# Fitting an antibody to an Amycolatopsis DUF3558 protein

Our starting design is an antibody Fv set against the helical face and neighbouring strands of a DUF3558 domain-containing protein from Amycolatopsis.

Target: MWRPTKSDNGCASQKHGFGSVSIYLVPEAGIDQLSPGQGSKIPTRVGSREAVEIPGDAGKQACTVAIAVTKGSRMTASTSLNKGTNEEACALSREIATAAEPELPRGN

Starting Fv: VH: QVQLKQSDAELVKPGASVKISCKASGYDFPFSFDHWVKQKPEQGLDWIGYIFELLGVTKYNEKFKDKVTLTADKSSSTASMHLNSLTSEDSAVYFCKRTVSPLEYWGQGTTLTVSS VL: DILMTQSHKFMSTSVGDRVSITCKASQDIRYYLAWYQQKPGRSPKVLIYSASKRYTGVPDRFTGSGSGTDFTLTISNVQSEDLTDYFCQQYLYLPHTFGVGTKLELK

Here is the predicted structure of the unmutated complex.
Amino acid sequence: MWRPTKSDNGCASQKHGFGSVSIYLVPEAGIDQLSPGQGSKIPTRVGSREAVEIPGDAGKQACTVAIAVTKGSRMTASTSLNKGTNEEACALSREIATAAEPELPRGN
Amino acid sequence: QVQLKQSDAELVKPGASVKISCKASGYDFPFSFDHWVKQKPEQGLDWIGYIFELLGVTKYNEKFKDKVTLTADKSSSTASMHLNSLTSEDSAVYFCKRTVSPLEYWGQGTTLTVSS
Amino acid sequence: DILMTQSHKFMSTSVGDRVSITCKASQDIRYYLAWYQQKPGRSPKVLIYSASKRYTGVPDRFTGSGSGTDFTLTISNVQSEDLTDYFCQQYLYLPHTFGVGTKLELK
């Protein structure tokens, strides 16, 4: 079971000197509808679920990993770092997505 | 500035249970992962599992899932590992590690000796 | 589980030399590879993450390279304090897995 801690569908936090991190369930749009922003969508998997990784989606030192929950819904884990690289942001986003994946609703 | 302080070495009898703790200071970020690692003398490292602080979600290496329970207490900034039904094979040094990639911090290790 | 193979358990070297320690993953782990140094009685210390990125405070003589399944930690200008144990670890898939380690010894 998965619960948001800061809003209806997720939470976010910012830490001075580090950056910001968020996790959200998006019930109205799937990973096919997710904008790559300033980056490019890279197909991947998290557990057994279809996912995308978007290095640089919010500019430098950023990355989103999004998991398809259903065809029309997704979960996003996003990281923006004050310093570092897109790869470093992707590592954290992937770890968060991996931890959350078993708690996501089963889709059909 | 970030420090992870593990509980003291333990000498216990077979069949007992033990709790090893890991108290964090100097860093608090809700997207942290508290990992545990086992090291026997002259052997490599075994990843035991983690607890994701934000959601309380635990993940276990299958070889430890019936041996170990991981918990975290945000009010005391302490992660704990409970080991049950101890045998001599559980004698090892156990490390906690906190990550918020790319940041990584290790505890000093806790030596567990299970003596018949 | 992903097997991490370090083919040399021991390697002999001299101060000032260049040495390379290898690590092979049984499956493609992309760049999700870390290298650790561990001195006796101490906790592991991360040297390299993301296959090639030096952790804060790690000297430039440590370099990581490779991707996919084959990875190398290279130590240039070996120092006496470098004569210790080195482990690779993958962190793409659970469970995270470590190599058995390579011990650098004085020749």

Every structure here is computed, and every change in binding is a prediction rather than a measurement. Antibody residues carry HC or LC, for heavy or light chain, and residues without a prefix belong to the target. Numbering runs sequentially along each chain, not by an antibody scheme.

CDR-H1 reaches the strands around Ser13 and Val21, and CDR-H2 lies along the helix near Ala99. CDR-H3 touches Phe18 and Leu92, while the light chain meets a charged patch of Glu53, Glu87, Glu88 and Arg94. We compare each variant with the baseline, the best design so far.

## 1. HC 33 and LC 32

HC Phe33→Leu / LC Tyr32→Asn gives a large predicted loss. In the baseline, HC Phe33 rests against Glu95, Ile96 and Ala99, and LC Tyr32 covers Ala91 and Arg94. The variant cannot be placed reliably, so we have no new contacts to read. Removing both rings plausibly leaves too little surface against the helix.

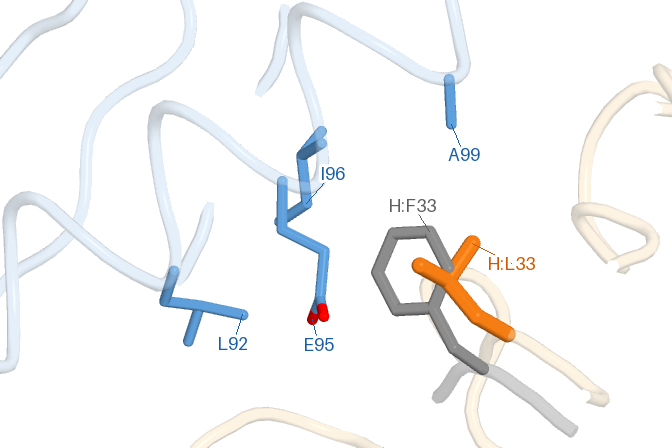
HC Phe33→Leu near Glu95, Ile96 and Ala99, with the old side chain gray, the new one orange and target residues blue. Only one of the repeated predictions is pictured each time, with dashes for its possible hydrogen bonds; the text follows the consensus of the predictions, so the two can differ.

## 2. HC 55 and LC 30

With HC Leu55→Tyr / LC Arg30→Glu, predicted affinity falls sharply, and the binding position becomes uncertain. HC Leu55 normally touches Ala100, where a ring might be crowded. LC Arg30 sits near the like charge of Arg94 but forms a salt bridge with Glu53, an attraction that glutamate could turn into repulsion.

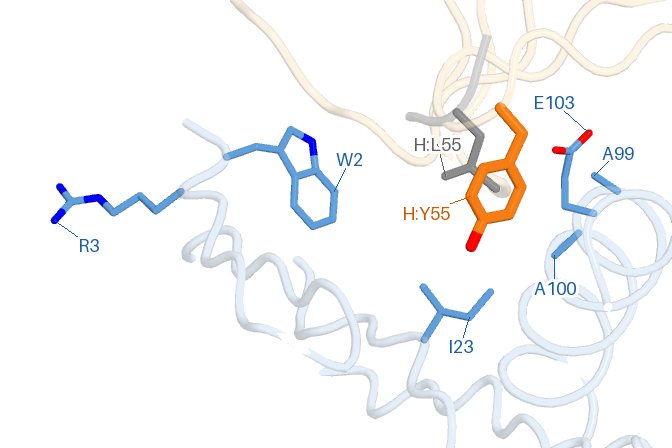
HC Leu55→Tyr beside Ala99, Ala100 and Glu103.

## 3. HC 31 and LC 49

HC Phe31→Asn / LC Tyr49→Phe brings a large predicted loss, with no dependable model of the complex. HC Phe31 spans Cys11, Ser13, Val21, Ser22 and Ile96, a largely nonpolar site that a small amide probably fills poorly. The light-chain replacement also removes the side chain's ability to hydrogen-bond to Glu88.

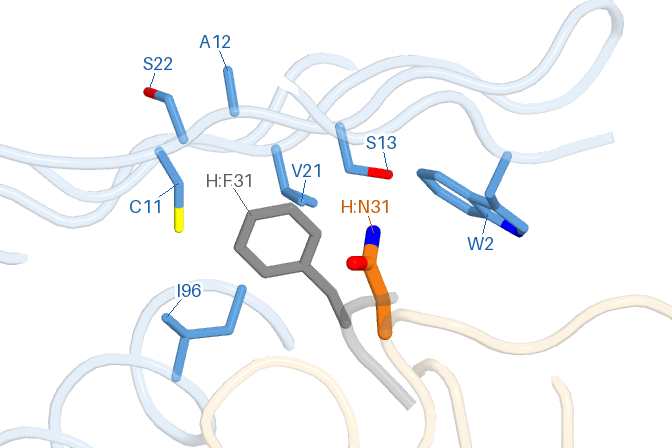
HC Phe31→Asn among Cys11, Ser13, Val21 and Ile96.

## 4. HC 31 and HC 101

For HC Phe31→Trp / HC Ser101→His, predicted affinity rises. Tryptophan keeps the phenylalanine's contacts, adds Ala12 and Ile23, and hydrogen-bonds to Ser13. Histidine reaches Glu88 and Ala91 as well as Leu92, the serine's only partner. Both seem to fill available space, and we carry them forward together as the new baseline.

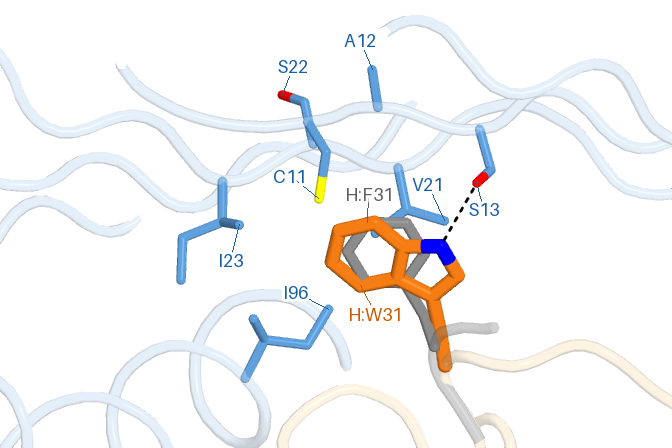
HC Phe31→Trp with Ala12, Ser13, Val21, Ile23 and Ile96.

## 5. HC 33 and LC 32

HC Phe33→Tyr / LC Tyr32→Ser produces a large predicted loss and no trustworthy placement. The added hydroxyl may be awkward where HC Phe33 meets Ile96 and Ala99. Serine, meanwhile, is probably too short to stand in for LC Tyr32, which in this baseline hydrogen-bonds to Glu53 besides covering Ala91 and Arg94.

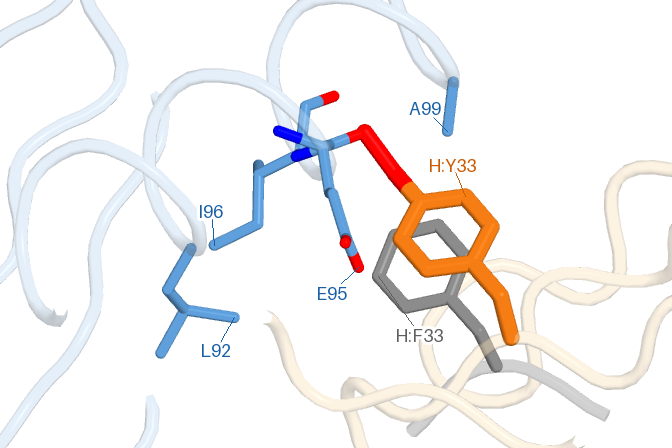
HC Phe33→Tyr facing Glu95, Ile96 and Ala99.

## 6. LC 31 and LC 32

Predicted affinity drops steeply with LC Tyr31→Asn / LC Tyr32→Ile. The first tyrosine lies against Glu87, and the second links Glu53 to the helix. The variant's orientation is unresolved, but neither replacement offers a ring, and isoleucine has no polar group for Glu53.

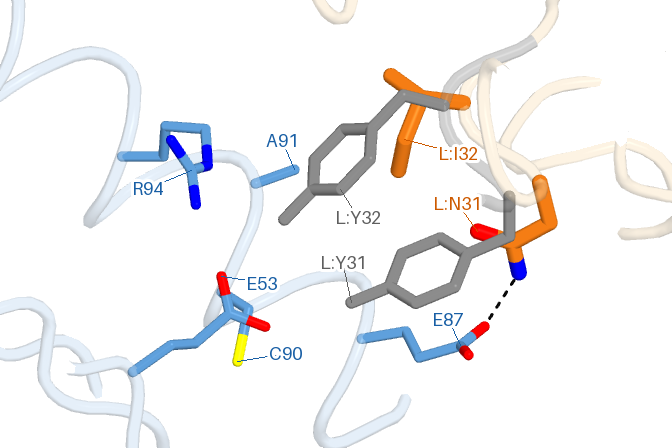
LC Tyr31→Asn / LC Tyr32→Ile near Glu53, Glu87, Ala91 and Arg94.

## 7. HC 33 and HC 52

HC Phe33→Lys / HC Phe52→Leu leads to a large predicted loss, again without a reliable complex. The two phenylalanines share Ile96 and Ala99. Lysine could in principle pair with Glu95, but a charged chain and a smaller leucine appear to be poor cover for this hydrophobic spot.

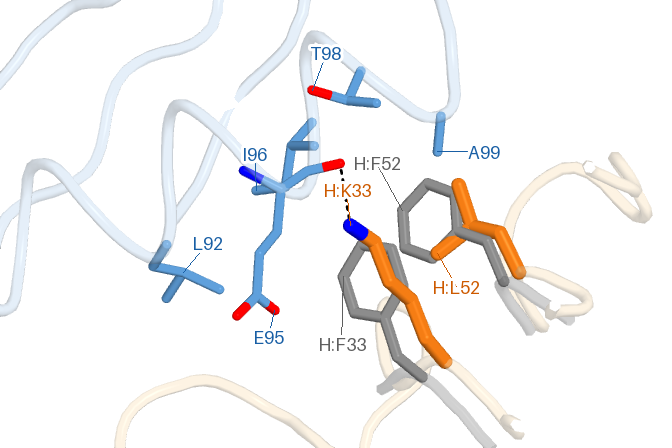
HC Phe33→Lys / HC Phe52→Leu around Glu95, Ile96 and Ala99.

## 8. HC 50 and LC 91

HC Tyr50→Arg / LC Tyr91→Ser leaves predicted affinity about level. Arginine preserves the contact with Ala99, and serine gives up only a glancing touch on Ala91. Elsewhere, HC Lys59 lets go of Thr98 and Pro102, and HC Pro102 leaves Glu88. The contacts do not explain why this costs so little. We keep the baseline.

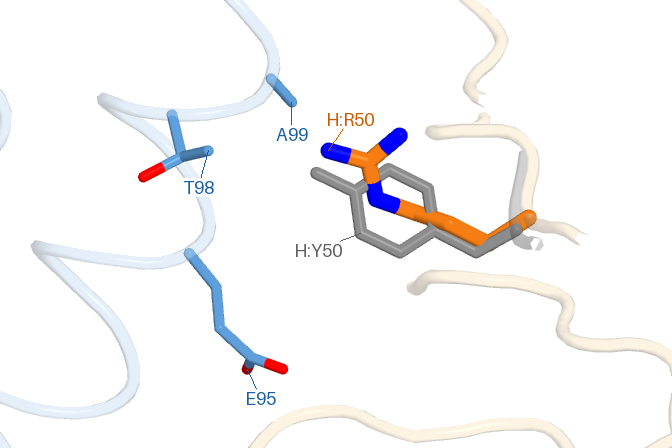
HC Tyr50→Arg beside Glu95, Thr98 and Ala99.

## 9. HC 50 and LC 30

A large predicted loss follows HC Tyr50→Leu / LC Arg30→Asp, and the modelled arrangement is unreliable. Leucine may cover Ala99 less well than tyrosine. More suggestively, this is the second heavy setback with an acid replacing the salt-bridge partner of Glu53, although each came with another replacement.

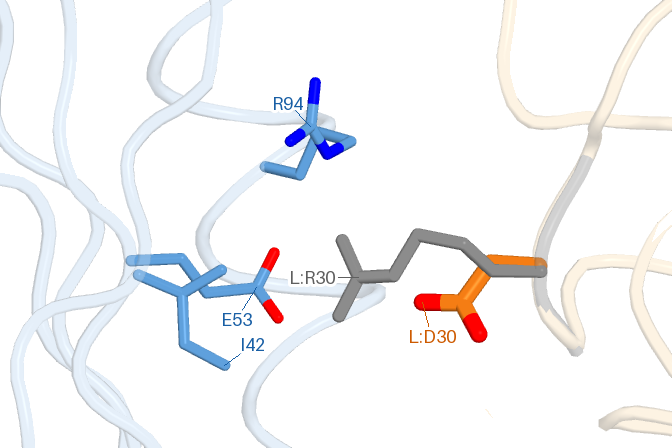
LC Arg30→Asp, laid onto the earlier design's pose, near Ile42, Glu53 and Arg94.

## 10. HC 29 and HC 100

HC Phe29→Ser / HC Val100→Phe yields a predicted gain. HC 29 trades Lys15 and Phe18 for Trp2. The new ring at HC 100 keeps Phe18 and Leu92 and also reaches Trp2, as does HC Tyr27, though HC Trp31 loses Cys11 and HC Leu103 loses Phe18. Gathering Trp2 into an aromatic cluster may outweigh those losses. Both replacements enter the baseline.

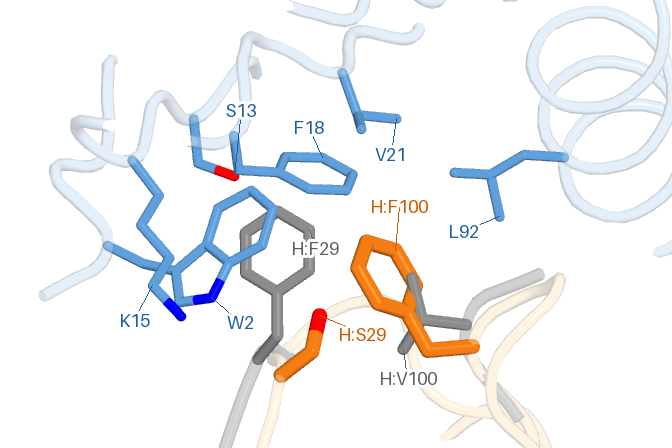
HC Phe29→Ser / HC Val100→Phe with Trp2, Lys15, Phe18 and Leu92.

## 11. HC 57 and LC 92

With HC Val57→Asn / LC Leu92→Gly, predicted affinity falls a long way. Valine's packing against Ala99 and Glu103 becomes a hydrogen bond to the Ala99 backbone. Leucine's contact with Arg94 becomes a hydrogen bond from the glycine backbone. HC Tyr27 also loses its bond to Trp2 and its packing with Lys15, and HC Lys59 its bond to Thr98. The new bonds apparently cannot repay all this.

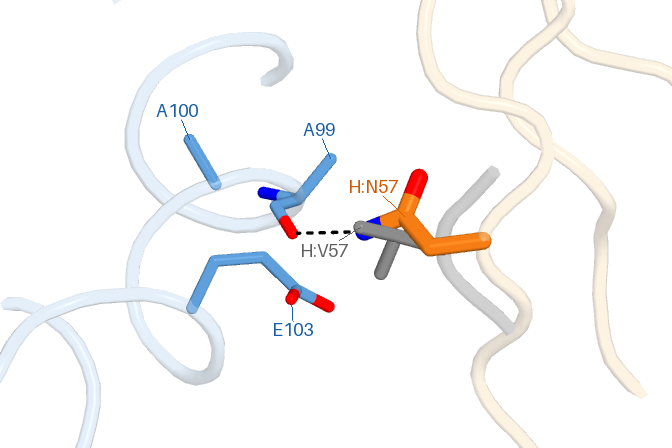
HC Val57→Asn near Ala99, Ala100 and Glu103.

## 12. HC 27 and LC 49

Predicted affinity rises with HC Tyr27→Phe / LC Tyr49→Asn. HC Tyr27 had hydrogen-bonded to Trp2 and Lys15, yet phenylalanine makes no lasting contact. In the light-chain framework, asparagine keeps both the hydrogen bond and the packing with Glu88.

The benefit may therefore lie elsewhere. HC His35 now bonds to Glu95, HC Tyr50 leans against that glutamate, and HC Trp31 regains Cys11 while leaving Trp2, although HC His101 slips off Glu88. This pair joins the baseline.

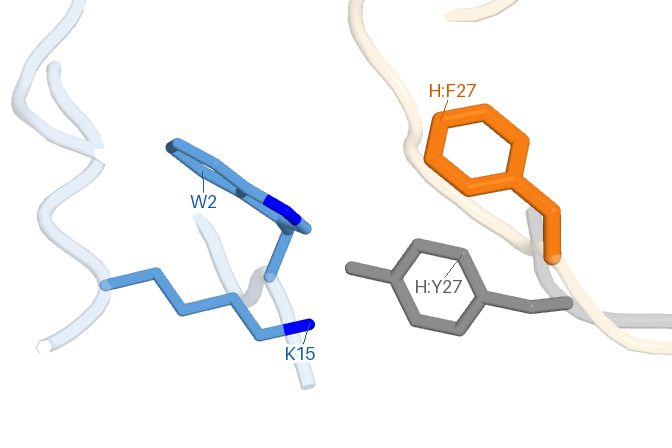
HC Tyr27→Phe beside Trp2 and Lys15.

## 13. HC 35 and HC 57

HC His35→Lys / HC Val57→Met makes no appreciable predicted difference. Lysine turns the hydrogen bond with Glu95 into a salt bridge, and methionine reaches Pro102 as well as Glu103. However, HC Tyr50 loses its contact with Glu95, and HC His101 its hydrogen bond to it. These changes may cancel, and the baseline stands.

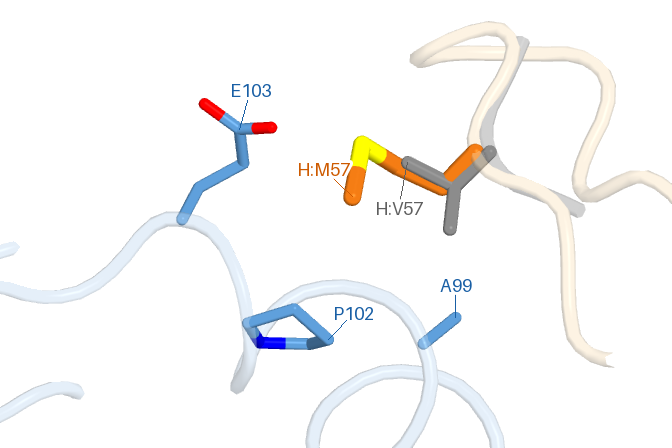
HC Val57→Met with Ala99, Pro102 and Glu103.

## 14. HC 55 and LC 32

HC Leu55→Ile / LC Tyr32→Leu results in a predicted loss. Isoleucine still touches Ala100. Leucine, however, only grazes Ala91, giving up the tyrosine's hold on Glu53 and Arg94, and the heavy chain's hydrogen bonds to Glu95 disappear too. The light-chain replacement looks the likelier cause, consistent with every other variant lacking this tyrosine.

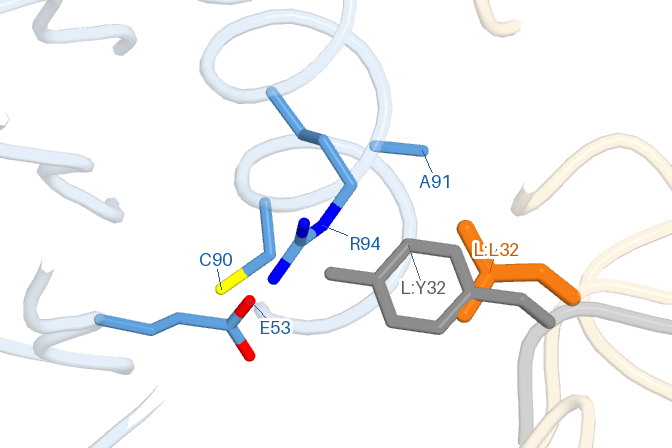
LC Tyr32→Leu near Glu53, Ala91 and Arg94.

## 15. HC 29 and HC 50

Predicted affinity holds steady with HC Ser29→Asn / HC Tyr50→Trp. Asparagine touches Trp2 as serine did, and tryptophan keeps Ala99 while exchanging Glu95 for Thr98. HC His101 settles against Glu95, but HC His35 loses its bond there and CDR-H3 contacts with Phe18 lapse. The extra bulk seems merely tolerated, so we adopt neither replacement.

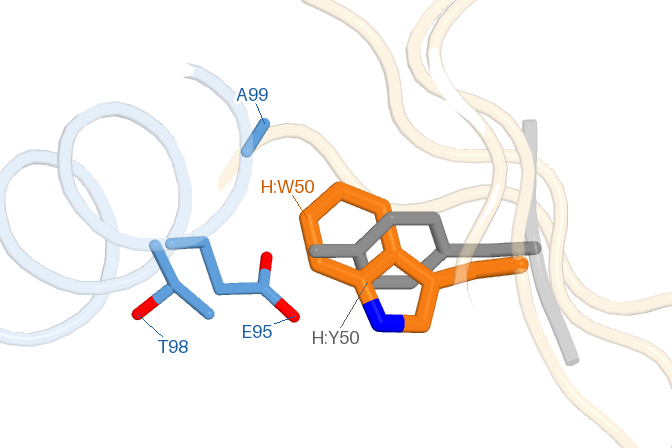
HC Tyr50→Trp against Glu95, Thr98 and Ala99.

## 16. HC 31 and HC 101

For HC Trp31→Phe / HC His101→Tyr, predicted affinity falls. Phenylalanine keeps most of the tryptophan's neighbours but loses Ser22 and the hydrogen bond to Ser13. Tyrosine retains Ala91 and Leu92 and touches Glu95 without the histidine's hydrogen bond, although HC Thr99 supplies one. Either replacement could be responsible.

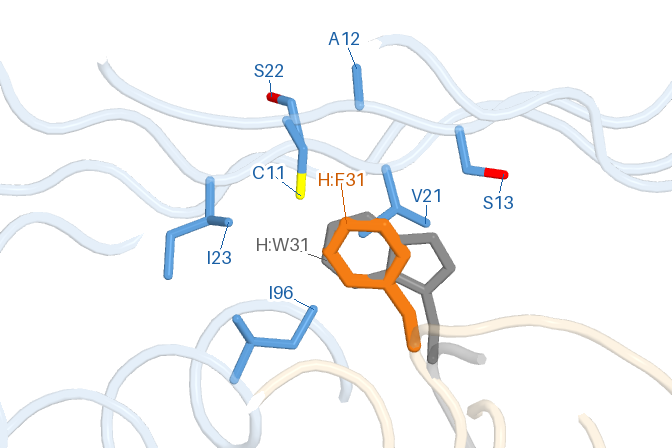
HC Trp31→Phe among Ser13, Val21, Ser22 and Ile96.

## 17. HC 50 and LC 49

HC Tyr50→Phe / LC Asn49→Asp comes out as a predicted loss. Phenylalanine keeps Ala99 but loses Glu95. Aspartate puts a negative charge beside Glu88, where asparagine offered a hydrogen bond, and nearby light-chain contacts with Thr85 and Glu87 vanish. Repulsion is a reasonable explanation, though the pair does not isolate it.

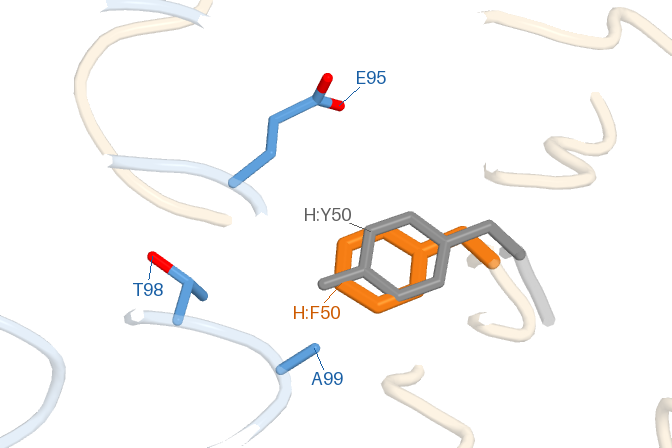
HC Tyr50→Phe near Glu95, Thr98 and Ala99.

## 18. HC 30 and HC 101

HC Pro30→Asp / HC His101→Leu leaves predicted affinity essentially unchanged. Aspartate abandons the proline's contacts with Trp2 and Pro4. Leucine keeps Ala91 and Leu92 but cannot hydrogen-bond to Glu95. That bond therefore seems dispensable, which points tentatively to HC Trp31 as the more important residue given up in variant 16. The baseline stays.

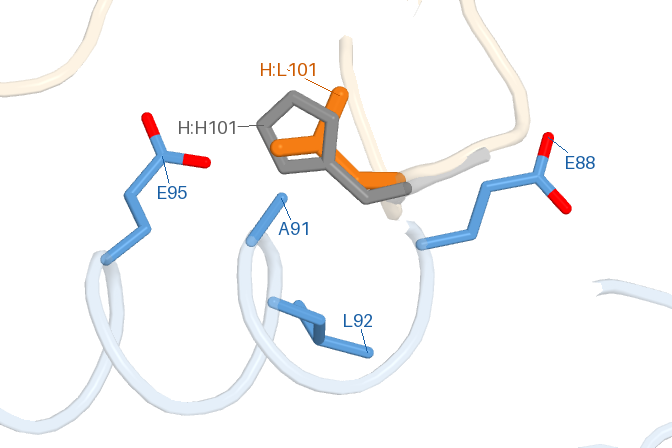
HC His101→Leu beside Ala91, Leu92 and Glu95.

## What this target asks of a binder

The best design overall is variant 12, with a large predicted gain over the start and a confidently modelled interface. It carries HC Tyr27→Phe / HC Phe29→Ser / HC Phe31→Trp / HC Val100→Phe / HC Ser101→His / LC Tyr49→Asn.

Final Fv: VH: QVQLKQSDAELVKPGASVKISCKASGFDSPWSFDHWVKQKPEQGLDWIGYIFELLGVTKYNEKFKDKVTLTADKSSSTASMHLNSLTSEDSAVYFCKRTFHPLEYWGQGTTLTVSS VL: DILMTQSHKFMSTSVGDRVSITCKASQDIRYYLAWYQQKPGRSPKVLINSASKRYTGVPDRFTGSGSGTDFTLTISNVQSEDLTDYFCQQYLYLPHTFGVGTKLELK

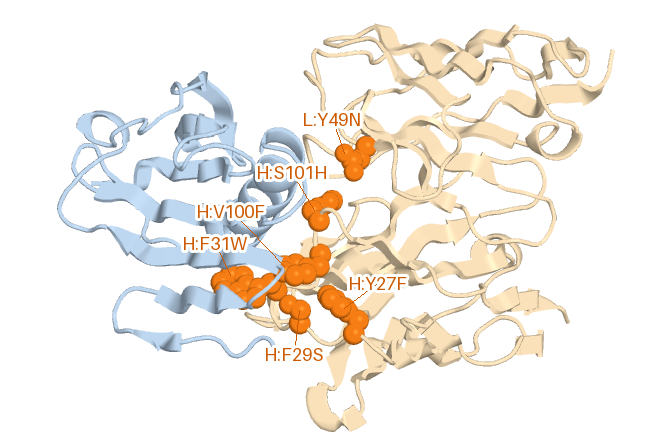
The final complex, with the target pale blue, the binder pale orange and side chains that differ from the start as orange spheres.

Because replacements came in pairs, preferences at single positions remain inferences. The predictions favor aromatic coverage of the target's nonpolar surface: tryptophan at HC 31 between the strands and Ile96, phenylalanines at HC 33 and HC 52 over Ile96 and Ala99, and phenylalanine at HC 100 among Trp2, Phe18 and Leu92.

At the charged patch, they favor tyrosine at LC 32, arginine at LC 30 facing Glu53, and a neutral hydrogen-bond donor such as asparagine at LC 49 for Glu88. HC 29 accepts small polar residues, HC 101 histidine or leucine, and HC 50 tyrosine, tryptophan or arginine.

The predictions argue against acids facing Glu53 or Glu88, against shrinking the central rings, and against trading the nonpolar contacts of HC 57 and LC 92 for isolated hydrogen bonds.